# Side-chain changes in a minibinder against a WapI family immunity protein

The target is a WapI family immunity protein from Leptolyngbya sp. PL-A3, possibly a single domain of it: MASFRISGDDSEYLSVKVAGRSHAAQDYWDGNWLNADIEIDAGAFRGRYGAYLRAEELLSFRDAITRLYSFDSKEARFETMERQLSINIAGDSLGHFTAKCEAVDQAGIGNRLSFSLSFDQTEIPAMLKGLDAIVREYPVIGKPDI

The starting design is a 77-residue minibinder: MSKEAELVASIFEVALENFAENLKNNASGLKEAIEAIIRFIEYMRYKAKNLPPEEKDELLEEFEEKLEEILEEFEKQ

The predicted pose of the binder on its target:
């Protein structure tokens, strides 16, 4: 089961595990919805919830983190269409990073948790390895203009 | 309106707020903004596809009007 994790200081983390495609269809709109399990351990707060992600959102995030790691960008953003998970990773050009995260347990009506994870550049290769695995298992199907 | 349609409307409100912020911050011109709006309309049609036809049409009309307002605000900046 393909997953990525952002591991922060003090054993805190955000974990995204993709359970599968939500639909059997092979078109862009039906075929690119993914069921994900989100797990959070941030200070006093721990939680687990299901979220709907888009395959293109994960591909875009993988590309953004690649640019962040190579110093072509100062930040990498991930945001799900229905705002169940938002991640903004910013770097300080000295190899330190902060991920500012928002999680919503139920789209439209759910509880919101905001938290931060701090880490250094040594955590980024594992992040990319996890995102690479997700993108390989769940490639973007079709194009939005067809 | 049914409870299913009310949930879809709640999701559309959050998704529309996210869309408006992304459009304001990232779209570089009018053509890009219109293409993004068309994609958002396609998303809404998909998300509402299992609603009764009358409720689907009512929700799509309501949120398409909101998208027109967002485009007008984009054109003013």
């Amino acid at each position: 089961m393909a997953s990525f994790r952002i591991s922060g200081d003090d054993s805190e983390y955000l974990s995204v595990k993709v359970a599968g495609r939500s639909h059997a269809a092979q078109d862009y709109w039906d075929g690119n919805w993914l069921n994900a399990d989100i797990e959070i351990d941030a200070g006093a707060f721990r939680g687990r919830y299901g979220a709907y992600l888009r395959a293109e959102e994960l591909l875009s995030f993988r590309d953004a983190i690649t640019r962040l790691y190579s110093f072509d960008s100062k930040e990498a953003r991930f945001e799900t269409m229905e705002r169940q998970l938002s991640i903004n990773i910013a770097g300080d050009s000295l190899g330190h990073f902060t991920a500012k995260c928002e999680a919503v347990d139920q789209a439209g009506i759910g509880n919101r948790l905001s938290f931060s994870l701090s880490f250094d550049q040594t955590e980024i290769p594992a992040m990319l390895k996890g995102l690479d695995a997700i993108v390989r298992e769940y490639p973007v199907i079709g194009k939005p203009d067809i | 309106m049914s409870k299913e349609a009310e949930l879809v409307a709640s999701i559309f409100e959050v998704a529309l707020e996210n869309f408006a912020e992304n459009l304001k911050n990232n779209a570089s011109g009018l053509k890009e903004a219109i293409e993004a709006i068309i994609r958002f309309i396609e998303y809404m049609r998909y998300k509402a596809k299992n609603l009764p036809p009358e409720e689907k049409d009512e929700l799509l009309e309501e949120f398409e009007e909101k998208l027109e307002e967002i485009l007008e605000e984009f054109e003013k900046q």

Binder helix 1 runs past target A107–I109 and E79–R83, while helix 2 faces target H23, W29, D30, W33, M81, E82 and P144. All structures and binding outcomes are computed, and none is measured. Each round makes one change to the parent sequence, the best design up to that point, and is compared with it.

## The G108 loop and the tryptophan patch

In round 1, the binder carrying S10N is predicted to associate with the target about as well as the parent sequence. Serine, on helix 1, rests against target G108, and asparagine also reaches I109. The added contact brings no evident benefit, and S10 is kept.

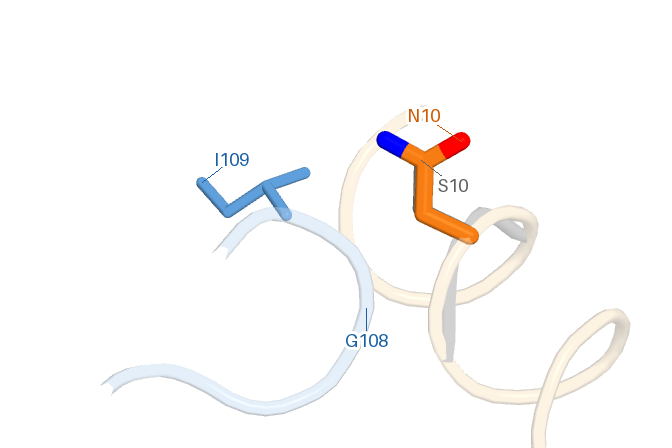
S10N beside target G108 and I109, with the old side chain in gray, the new one in orange and target residues in blue. These views use one predicted model apiece and draw its polar contacts as dashes; the discussion ignores those that don't recur across predictions.

Where Y43R is made in round 2, predicted affinity falls sharply. The helix 2 tyrosine packs against target W29, W33, M81 and E82 and hydrogen-bonds to E82. With arginine, no reliable complex is modelled. A flexible, charged side chain probably cannot replace the ring on this largely nonpolar patch, even with a glutamate nearby.

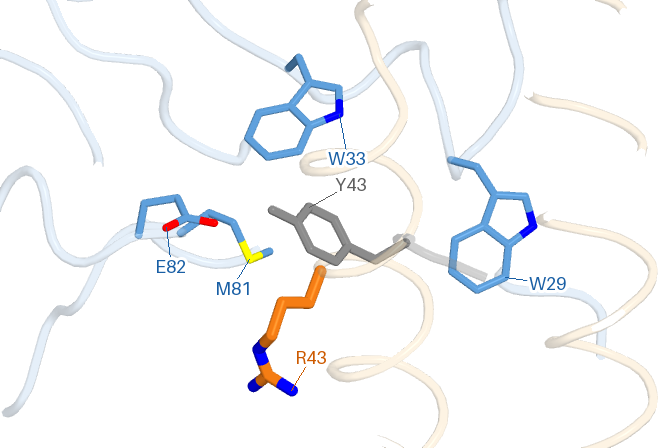
Y43R with target W29, W33, M81 and E82.

## Helix 1 along target M81 and R83

In round 3, E21D leaves the binder's predicted hold on the target tighter. Both acids form a salt bridge with target R83, and the shorter aspartate may do so with less flexibility to lose. Binder V14 also moves from R83 to target E82, while binder N18 leaves target E79. E21D enters the parent sequence.

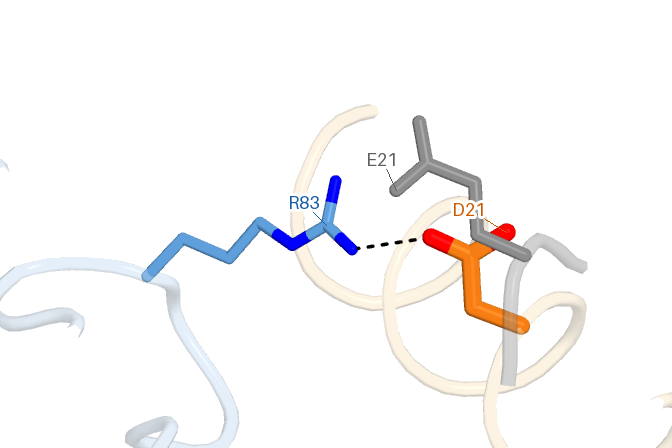
E21D next to target R83.

For the binder carrying A15V in round 4, association is predicted to be strongly disfavored. Alanine only grazes target M81, and the valine variant has no dependable placement. The branched side chain may crowd the interface or destabilize helix 1, though the contacts do not settle this.

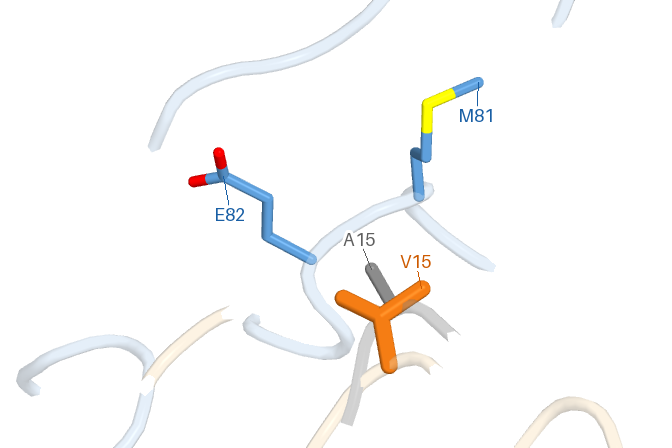
A15V near target M81 and E82.

With E17Y in round 5, computed affinity drops. The binder glutamate forms a salt bridge with target R83, which the neutral tyrosine hardly reaches. Binder D21 loses its own bridge to R83, and binder V14 leaves target E82. The paired acids appear to work together in holding the arginine, and E17 stays.

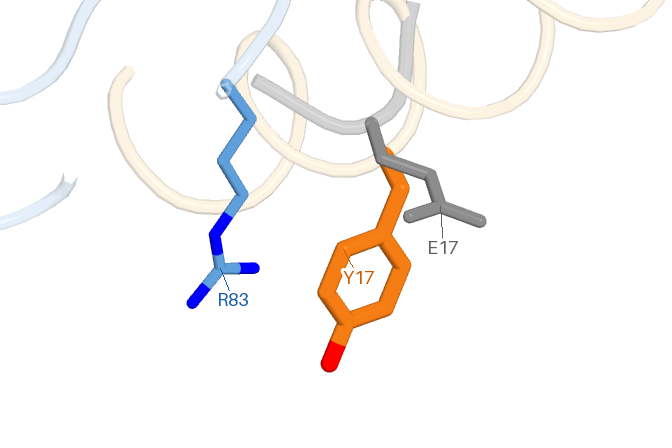
E17Y beside target R83.

## The G108 loop, E82 and the P144 segment

In round 6, S10K leaves the predicted hold far looser. The serine's contact with target G108 gives way to a complex that cannot be modelled with confidence. Since asparagine is tolerated, the likely problem is lysine's length or charge so close to the loop backbone.

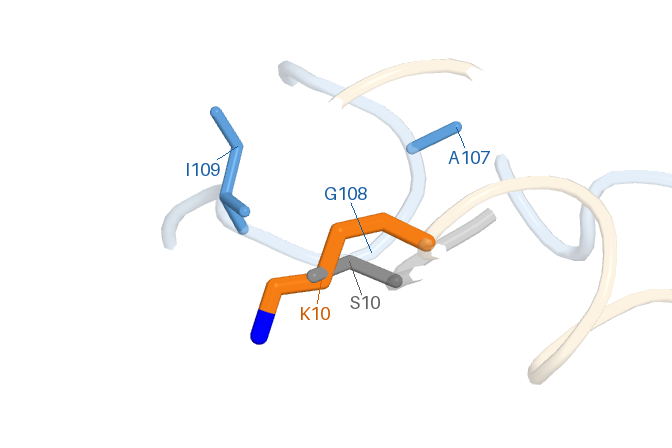
S10K against target A107, G108 and I109.

For K47H in round 7, predicted association is heavily disfavored. The helix 2 lysine forms a salt bridge with target E82, whereas the histidine variant yields no trustworthy pose. Histidine is shorter and mostly uncharged at neutral pH, so it probably cannot sustain that pairing.

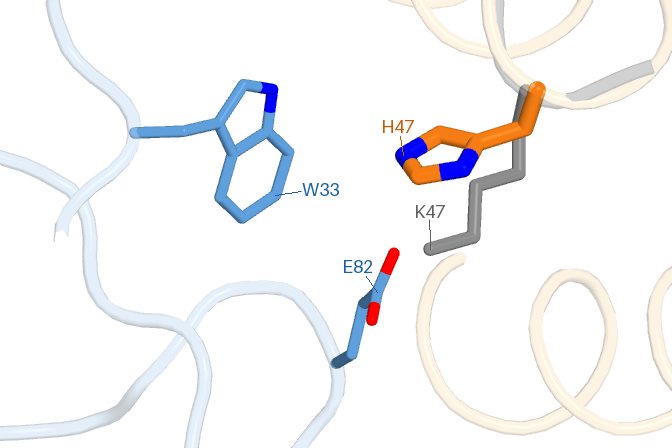
K47H near target W33 and E82, with the variant laid onto the earlier design's pose.

Where R39I is made in round 8, predicted affinity climbs. Arginine lies against target P144, and isoleucine contacts both P144 and W29. A compact hydrocarbon plausibly suits these two rings better than a long, charged chain. Binder E42 gains contact with P144 and a hydrogen bond to the target D145 backbone, while binder Y46 gains packing on W29 and loses its hydrogen bond to target H23. R39I is carried forward.

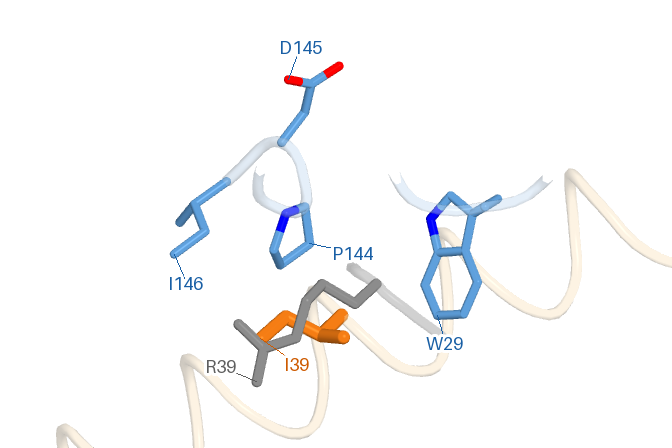
R39I with target W29, P144, D145 and I146.

## Around target A107 and W29

In round 9, I11Y leaves the modelled hold much looser. The helix 1 isoleucine sits against target E82 and A107, but tyrosine retains only A107 and the binder shifts. Binder N18 gains hydrogen bonds to the target T80 and M81 backbone, and binder I34 meets target I146. Meanwhile, binder S10 leaves G108, I39 leaves P144 and E42 loses its hydrogen bond to W29. The ring seems too bulky for the original arrangement.

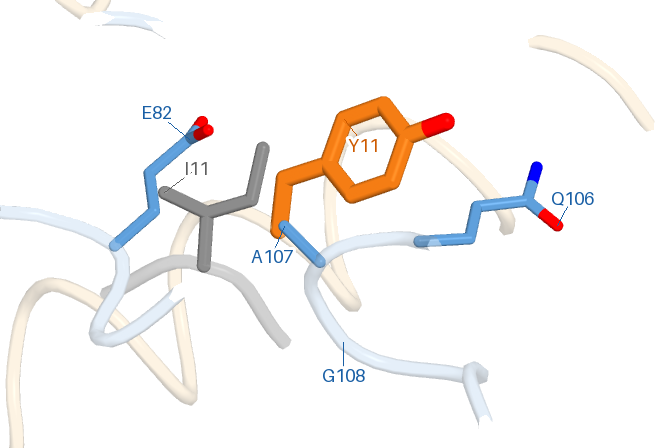
I11Y among target E82, Q106, A107 and G108.

For the binder carrying E42R in round 10, association is predicted to be far less favorable. The helix 2 glutamate hydrogen-bonds to target W29 and the D145 backbone and packs on W29, P144 and D145, despite sharing the aspartate's charge. Arginine stays against W29 but forms salt bridges with target D27 and D30 instead. Although helix 1 gains some contacts, binder V14, E17 and I39 lose target G108, R83 and P144, respectively. The new charge pairs apparently come at the expense of the wider fit.

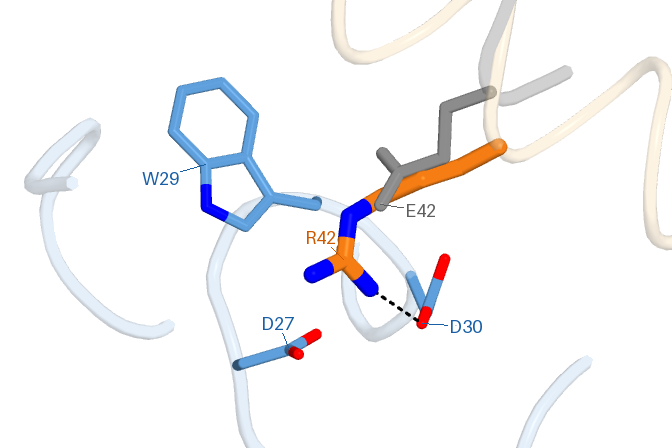
E42R with target D27, W29 and D30, with the old binder laid onto the new pose.

With I11R in round 11, computed affinity falls steeply. Arginine touches target E82 and A107, as isoleucine does, but forms no salt bridge with E82. Binder N18 gains a hydrogen bond to the target T80 backbone, while binder L7 leaves I109, E17 loses its bridge to R83 and Y43 stops packing on E82. Together with I11Y, this suggests that position 11 needs a compact, nonpolar side chain.

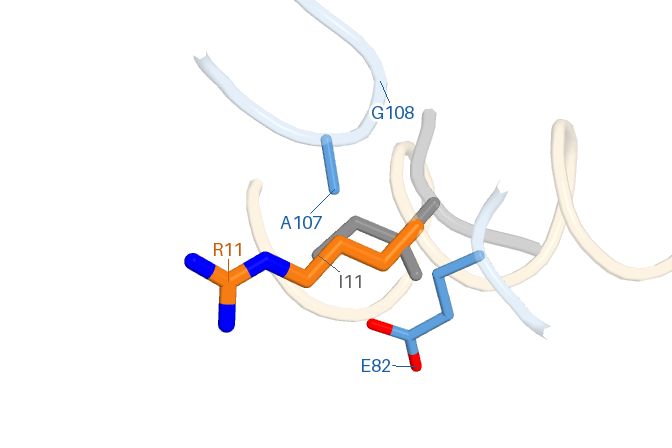
I11R beside target E82, A107 and G108.

In round 12, L7F leaves the predicted hold far weaker. Leucine, near the start of helix 1, packs against target I109, and no credible complex emerges with phenylalanine. Both are hydrophobic, so the size or shape of the rigid ring is the probable cause.

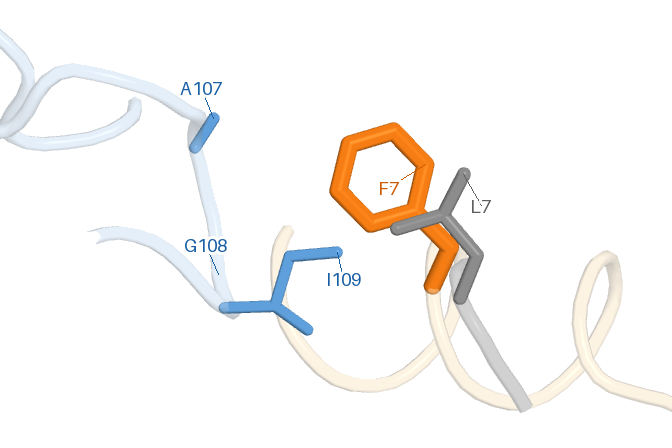
L7F near target A107, G108 and I109, with the variant laid onto the earlier design's pose.

## From target R77 and I146 to M81

For the binder carrying N25R in round 13, predicted association is favored over the parent sequence. The helix 1 asparagine has no consistent target contact, whereas arginine packs against target R77. Arginine side chains can stack despite their like charges, which may contribute, but the contacts do not fully explain the gain. N25R joins the parent sequence.

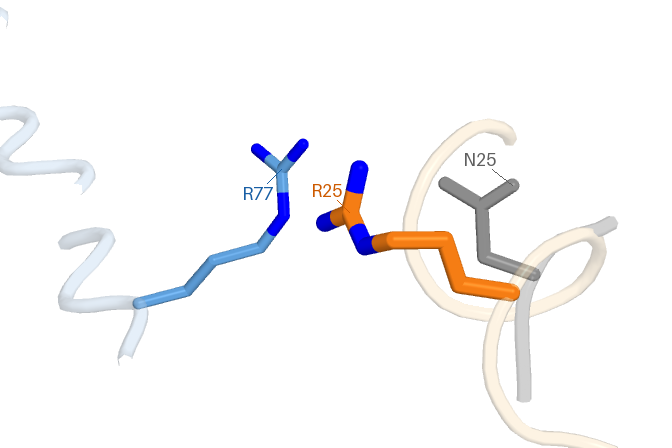
N25R alongside target R77.

Where E35K is made in round 14, predicted affinity is essentially preserved. The helix 2 glutamate just brushes target I146, lysine makes no lasting contact, and binder I38 loses its packing on I146. Charge seems to matter little at this peripheral position, and E35 is retained.

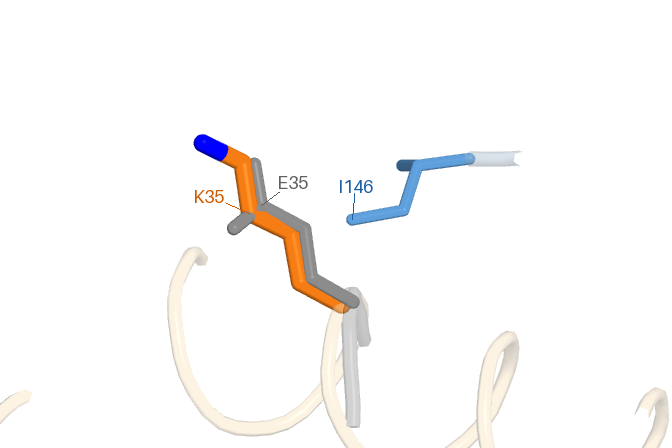
E35K near target I146.

In round 15, N18W leaves the computed hold much looser. The helix 1 asparagine rests on target R83, while tryptophan covers E79, M81 and R83 and hydrogen-bonds to the E79 backbone. Binder F40 and Y43 gain packing on target M81 and W33, respectively, but binder D21 now lies near the like-charged E79. That repulsion or strain from the large ring may outweigh the extra packing, though the contacts alone do not account for so large a loss.

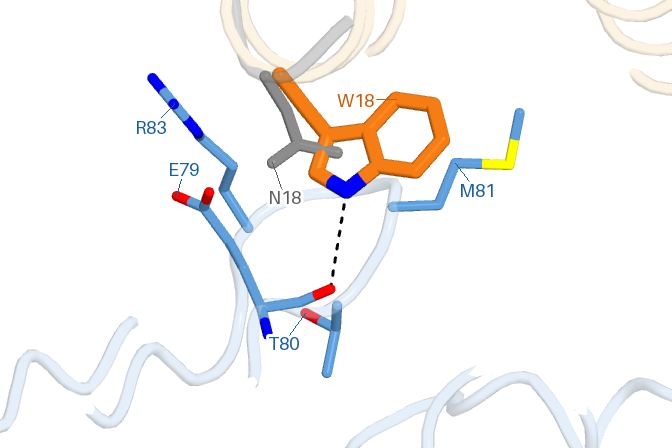
N18W with target E79, T80, M81 and R83.

For Y43W in round 16, association is predicted to be strongly disfavored. Tryptophan keeps the tyrosine's packing on target W29 and M81 but loses both packing and the hydrogen bond with E82. Binder V14 moves from target E82 and G108 to R83, and binder E17 loses its salt bridge. Taken with Y43R, this suggests that the site needs both tyrosine's ring shape and its hydroxyl.

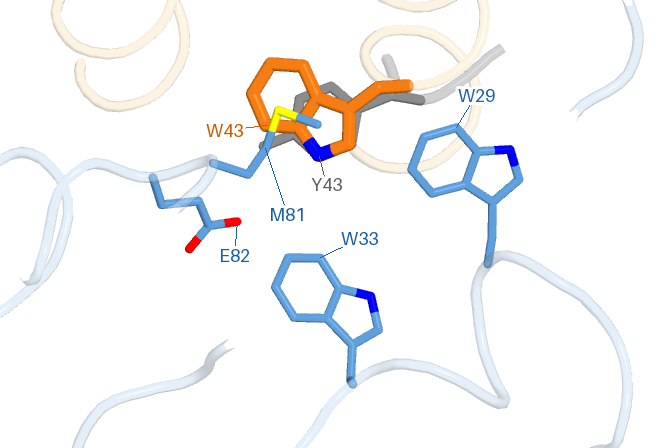
Y43W with target W29, W33, M81 and E82.

## The final complex

The best design carries E21D+N25R+R39I. It has a confidently modelled interface and is predicted to bind far better than the starting design.

Its sequence is: MSKEAELVASIFEVALENFADNLKRNASGLKEAIEAIIIFIEYMRYKAKNLPPEEKDELLEEFEEKLEEILEEFEKQ

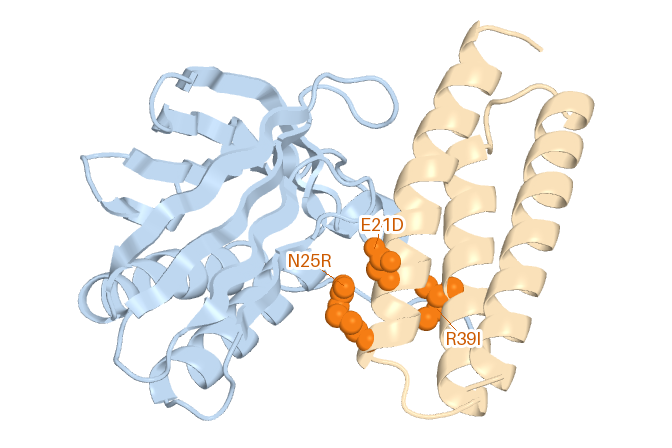
The whole final complex, with the target in pale blue, the binder in pale orange and the side chains that differ from the start as orange spheres.

## What the target asks of a binder

On helix 2, the predictions favor tyrosine at position 43, packed against target W29 and M81 and hydrogen-bonded to E82, with lysine at 47 pairing with the same glutamate. Isoleucine at 39 suits the nonpolar surface of target W29, P144 and I146, and glutamate at 42 is preferred to arginine beside W29. Binder Y46, never varied, packs on target W29, D30 and W33 and hydrogen-bonds to the latter two.

On helix 1, they favor aliphatic L7 and I11 against the target A107–I109 loop, a small neutral residue at 10, alanine at 15 and asparagine at 18. Acids at 17 and 21 engage target R83, with aspartate preferred at 21, and arginine at 25 extends the interface to target R77.

The predictions argue against large rings at binder positions 7, 11 and 18, long basic side chains at 10, 11 and 42, and even the modest enlargement to valine at 15. They also disfavor giving up the polar pairings with target E82 and R83. New contacts or salt bridges are no guarantee of a predicted gain, particularly when existing ones are displaced.